Shaping a minibinder against a bacterial DUF961 protein

A phenylalanine on one strand of the target, a bacterial DUF961 domain-containing protein, offers its aromatic ring to an approaching binder. Around it lies a largely nonpolar surface rich in leucine and methionine. The starting design is a helical minibinder of 68 residues. All structures here, and all verdicts on whether a replacement helps, hurts or leaves binding alone, are computed rather than measured.

Target sequence: MNQQIILLYAGQYRIVDERTGEINEGVTCNYYFNTNLTAEDHENGTKGTRPAKGVMDYETMSKIKKAPALYNAEFELKIGADMKPVLRVKDLEFVDEVQIVPLGVLQAAAAAETGDSKEAKDSKVSKEVKK

Starting binder sequence: GEDYEEKLKELKKLLKENAGSQSLPQRIIILIMLVEAMKEAKSKKEREKLKKIYERVYKEFKKKMKNQ

That phenylalanine is target F33, and the binder's second helix meets it with P25, Q26 and I29. Further along this helix, I30, M33 and L34 reach target L77. The third helix covers target I79, M83 and P85. Each candidate is made from the running best, initially this design, and compared with it.

The first candidate changes P to R at position 25, in the second helix, and L to I at position 50, in the third, and ranks about the same. Arginine keeps proline's contact with target F33, reaches target T35 and forms a hydrogen bond to target Q3. Position 50 loses its faint touch on target I79. With other contacts shifting nearby, the added hydrogen bond brings no net gain.

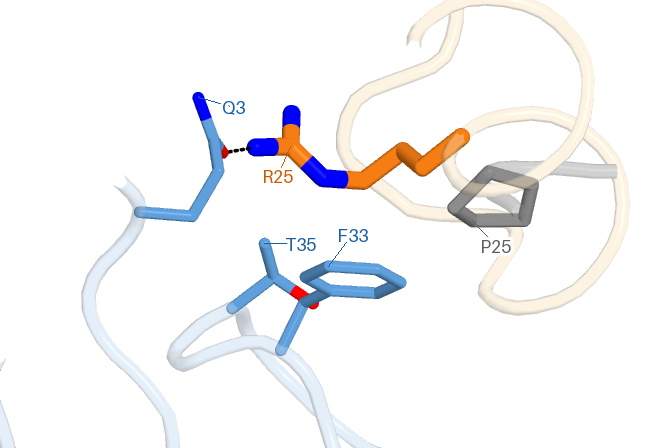
P to R at position 25, with the old side chain in gray, the new one in orange and target Q3, F33 and T35 in blue. Here and below, any dashes link polar atoms that lie close in one sampled model; the text goes by what most predictions agree on, which may be fewer bonds.

Changing Q to N at position 22 and I to L at position 29, both in the second helix, leaves predicted affinity essentially unchanged. Glutamine rests against target T49 and R50, whereas the shorter asparagine hydrogen-bonds to the backbone of R50. Leucine keeps isoleucine's nonpolar neighbours, target M1, F33, F75 and L87, and adds target Q3, so it seems an acceptable stand-in.

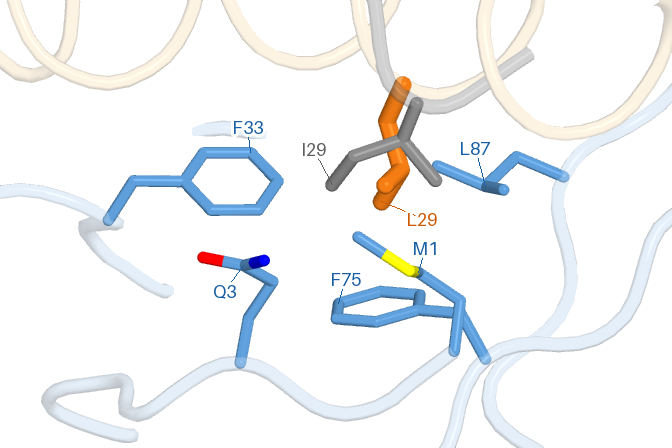
I to L at position 29, among target M1, Q3, F33, F75 and L87.

With Q to F at position 26 and I to Y at position 29, the design is far less likely to bind, by the model. Originally, binder Q26 hydrogen-bonds to target Y31 and the backbone of target K53, while binder I29 sits in the nonpolar patch. The candidate cannot be placed reliably on the target, so its contacts are unknown. Two aromatic rings a helical turn apart may crowd target F33, though neither can be blamed alone.

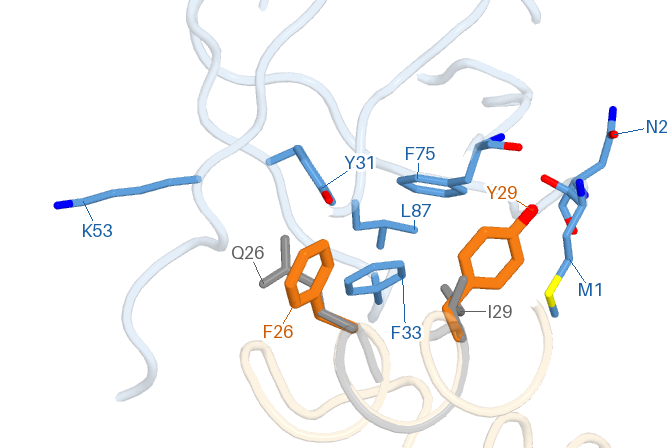
Q to F at position 26 and I to Y at position 29, laid onto the earlier design's pose near target M1, Y31, F33, K53, F75 and L87.

At the same sites, Q to V at position 26 and I to V at position 29 rank level with the running best. Binder V26 gives up glutamine's hydrogen bonds but still touches target F33 and L87. Binder V29 loses target F75 and retains its other neighbours. Smaller side chains appear to be tolerated here, and those hydrogen bonds look dispensable.

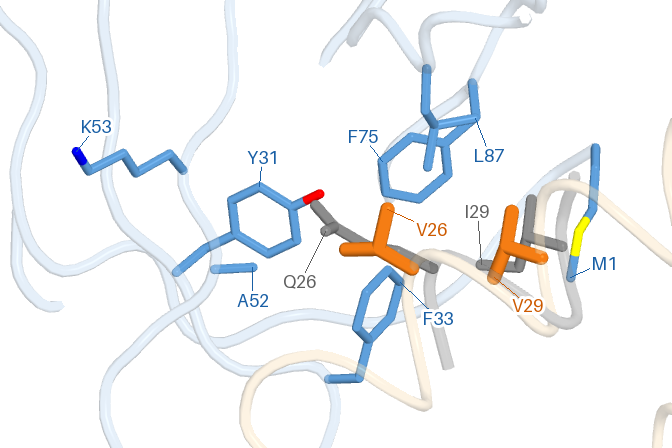
Q to V at position 26 and I to V at position 29, with target M1, Y31, F33, A52, K53, F75 and L87.

The next candidate combines P to V at position 25 with R to E at position 56, in the third helix, and is expected to bind about as well as before. Valine lies against target F33 as proline does, while glutamate loses arginine's hydrogen bond to the backbone of target M83. Elsewhere, binder A19 gains a backbone hydrogen bond to target T35, binder Q22 moves from target R50 to F33, and binder Q26 loses its hydrogen bonds. These changes may each be minor, or they may cancel.

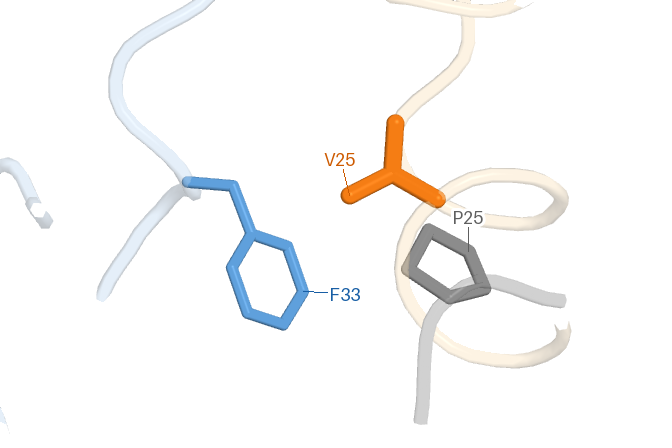
P to V at position 25, beside target F33.

Pairing I to L at position 29 with L to Y at position 34, also in the second helix, is expected to reduce affinity sharply. The original L34 leans on target L77, and no dependable bound arrangement emerges for the candidate. Since leucine at position 29 is tolerated in another pairing, suspicion falls on the tyrosine, whose large ring and hydroxyl may fit poorly on this nonpolar surface.

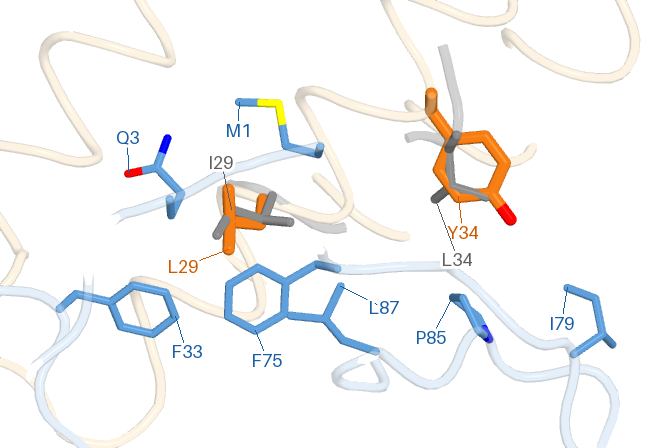
I to L at position 29 and L to Y at position 34, with target M1, Q3, F33, F75, I79, P85 and L87.

A candidate with L to A at position 15, in the first helix, and I to M at position 30, in the second, ranks worse. Alanine loses leucine's marginal contact with target M1 and Q3. Methionine meets the same target residues as isoleucine, L77, P85 and L87, so the contacts explain little. Its flexible chain may fit less snugly, or trimming L15 may loosen the binder's own fold.

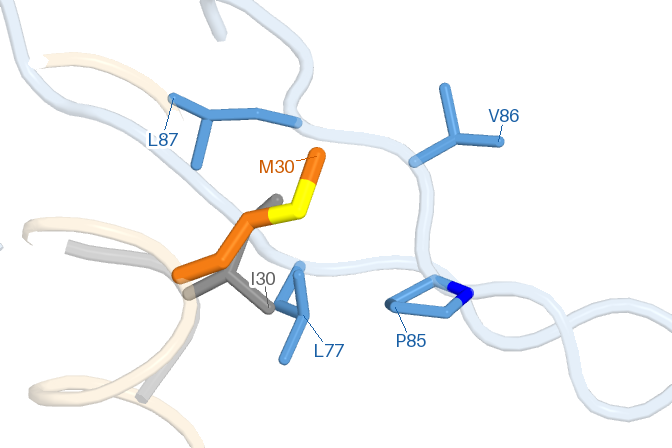
I to M at position 30, near target L77, P85, V86 and L87.

Combining P to V at position 25 with M to L at position 33 makes the design more likely to bind, by the model, and it becomes the running best. Leucine keeps methionine's contacts with target M1, F75, E76 and L77, and may fill that space with less flexibility to lose. The rearrangement seen earlier with V25 returns: binder A19 bonds to target T35, binder Q22 lies against target F33 and bonds to its backbone, and binder Q26 sheds its hydrogen bonds. It is tempting to credit leucine, but the earlier valine candidate also altered R56, which could have masked a benefit. Both replacements are carried forward.

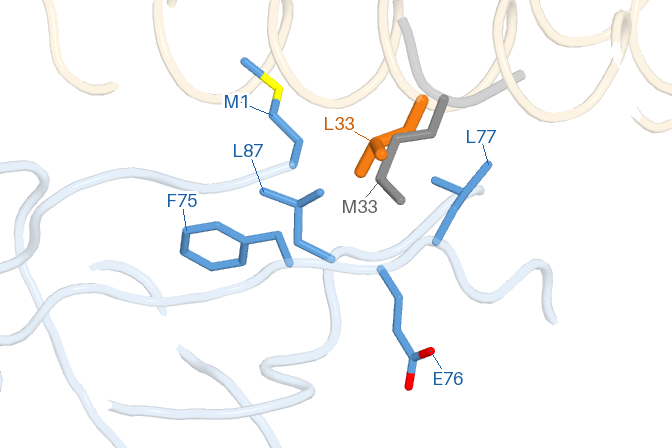
M to L at position 33, with target M1, F75, E76, L77 and L87.

On this background, I to F at position 29 and I to M at position 30 are expected to give a much weaker binder. Phenylalanine adds a contact with target F75 and methionine adds one with target V86. However, binder L33 loses target F75 and E76, and binder Q22 no longer nestles against target F33. The new side chains plausibly gain their contacts by displacing their neighbours.

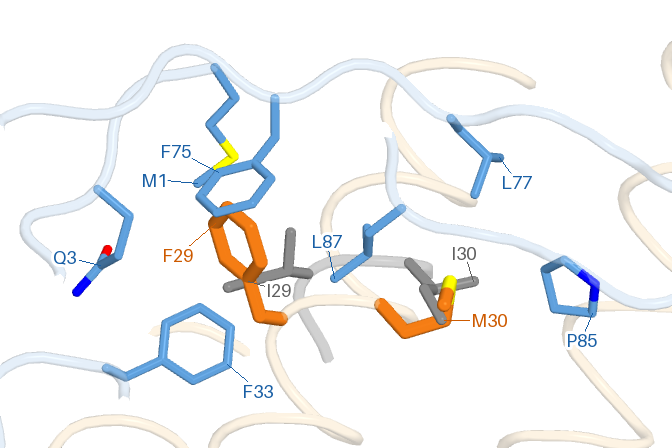
I to F at position 29 and I to M at position 30, with target M1, Q3, F33, F75, L77, P85 and L87.

The candidate carrying L to N at position 33 and R to N at position 56 ranks far worse. Binder N33 touches target M1, L77 and L87 but loses F75 and E76, and position 56 no longer bonds to target M83. That bond also disappears in the earlier glutamate candidate without a net penalty. The likelier problem is therefore at position 33, where a polar amide must shed water among side chains that offer no hydrogen bonds in return.

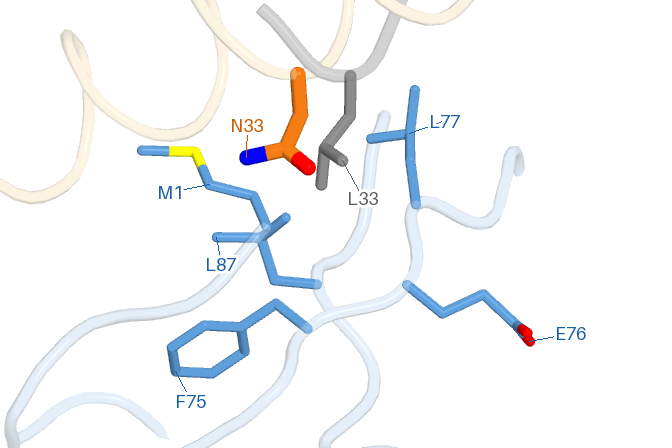
L to N at position 33, with target M1, F75, E76, L77 and L87.

Further along the second helix, E to K at position 36 and A to M at position 37 are together expected to enhance affinity, giving a new running best. Neither original residue engages the target consistently. Methionine now reaches target L77, binder I30 regains its contact with that residue, and lysine just grazes target M1. Fuller nonpolar cover of L77 is a reasonable explanation, although the charge reversal may contribute. Both replacements are kept.

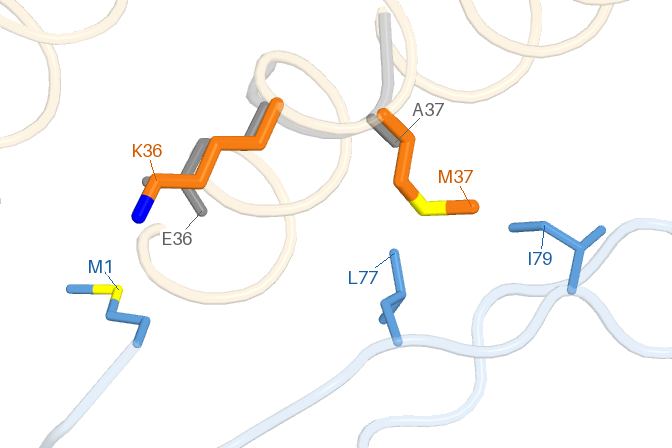
A to M at position 37 and E to K at position 36, with target M1, L77 and I79.

Predicted binding holds steady with A to M at position 19, in the loop before the second helix, and V to Y at position 25. Methionine retains the backbone hydrogen bond to target T35 and also rests against that residue. Tyrosine spans target Q3, F33 and T35 and hydrogen-bonds to Q3, while binder L33 loses target F75. Position 25 seems to have room for a ring, but the pair offers no advantage and is not kept.

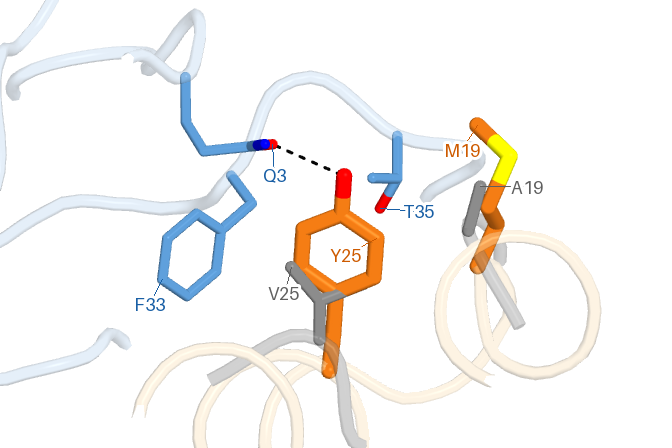
V to Y at position 25 and A to M at position 19, near target Q3, F33 and T35.

With Q to L at position 22 and Q to L at position 26, the design is expected to be a weaker binder. Binder Q22 contacts target Y32, F33, L37 and T49 and bonds to the backbone of F33. Leucine there cannot make that bond and trades target Y32 and L37 for P51 and A52, while binder A19 loses its bond to target T35. Binder L26 keeps target F33 and adds A52. Given the earlier tolerance of valine at position 26, the lost polar links around position 22 are the more probable cause.

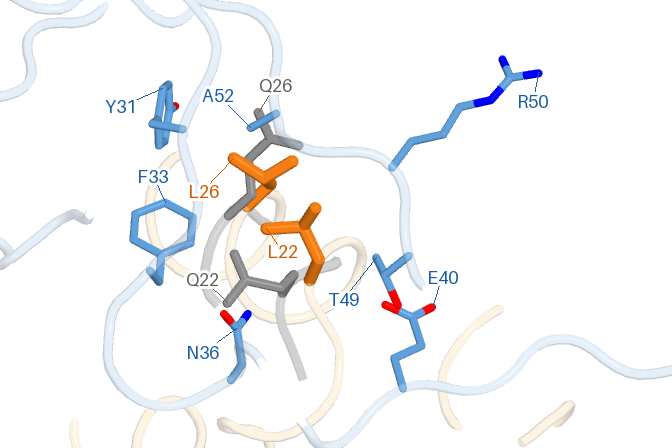
Q to L at positions 22 and 26, with target residues including Y31, F33, T49, R50 and A52.

Changing L to H at position 15 and I to K at position 29 makes binding much less likely, by the model. Histidine loses leucine's light touch on target M1 and Q3. Lysine hydrogen-bonds to target Q3 but leaves target L87, and binder I32 and A19 lose their links to target M1 and T35, respectively. A hydrogen bond probably cannot repay the cost of placing a charge in this nonpolar patch, though histidine may share the blame.

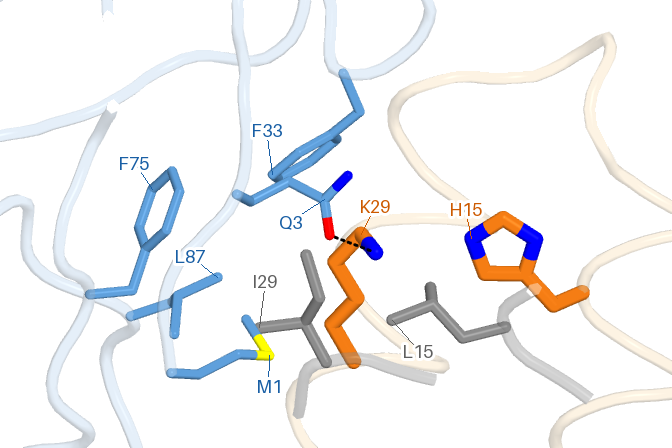
I to K at position 29 and L to H at position 15, with target M1, Q3, F33, F75 and L87.

Next, L to V at position 34 comes with K to W at position 49, in the third helix, and the candidate ranks worse. The shorter valine only skims target L77, where leucine sits firmly. Tryptophan contacts target M83 just as lysine does, finding no new partner for its bulk. Thinner cover of L77 could explain the decline, but the two effects are not separated.

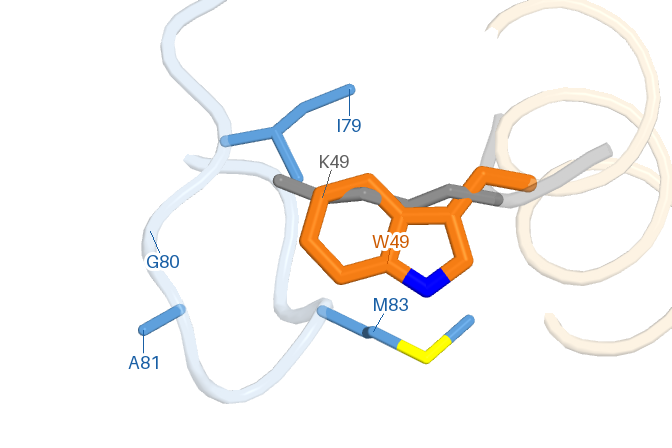
K to W at position 49, near target I79, G80, A81 and M83.

Changing K to R at position 16, in the first helix, and I to A at position 28, in the second, leaves the ranking much as it is. Neither position makes lasting contact with the target before or after, which fits the neutral result. The running best stays in place.

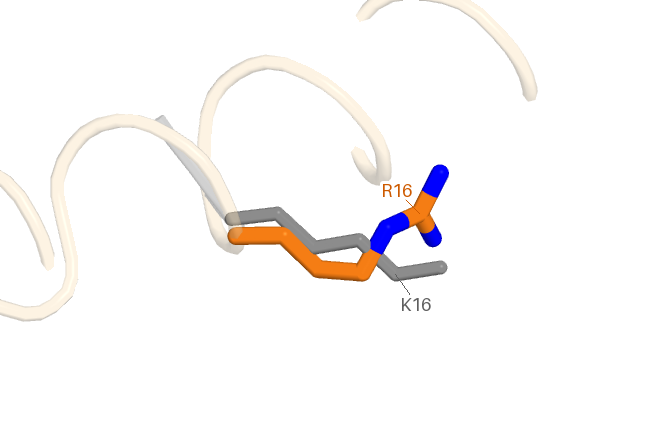
K to R at position 16, with no target residue close enough to be drawn.

The best design overall carries P to V at position 25, M to L at position 33, E to K at position 36 and A to M at position 37. It ranks far better than the start, and its interface is predicted with confidence.

Final binder sequence: GEDYEEKLKELKKLLKENAGSQSLVQRIIILILLVKMMKEAKSKKEREKLKKIYERVYKEFKKKMKNQ

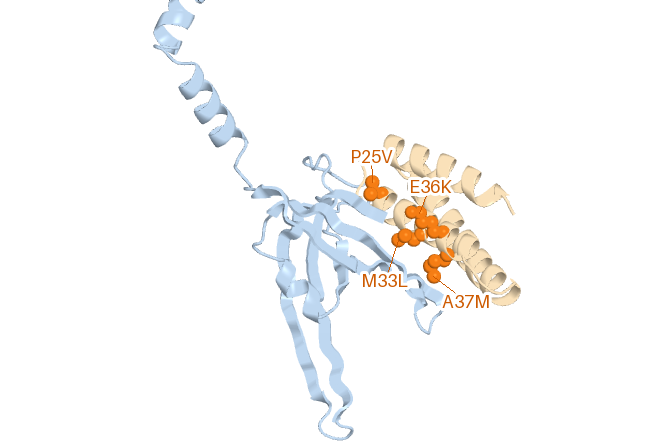
The whole final complex, with the target in pale blue, the binder in pale orange and the side chains that differ from the start as orange spheres.

For this target, the predictions favor a helix that lays aliphatic side chains across target M1, F33, F75, L77 and L87. Binder positions 29, 30, 33, 34 and 37 carry that surface. Isoleucine, leucine or valine suits position 29, and the best design has isoleucine at 30, leucine at 33 and 34, and methionine at 37 beside lysine at 36. At one end, the predictions favor an amide at position 22 that can hydrogen-bond to the target backbone, while position 25 accepts varied side chains against target F33. Binder K49, L50, I53 and R56 complete the interface over target I79, M83 and P85.

The replacements to avoid, each inferred from paired changes, are an aromatic ring or a charge at position 29, methionine at 30, a polar residue at 33, a bulkier or shorter one at 34, and possibly leucine at 22 or a ring at 26. Added contacts alone are a poor guide, and the predictions favor those that extend the nonpolar surface while leaving the neighbouring side chains seated.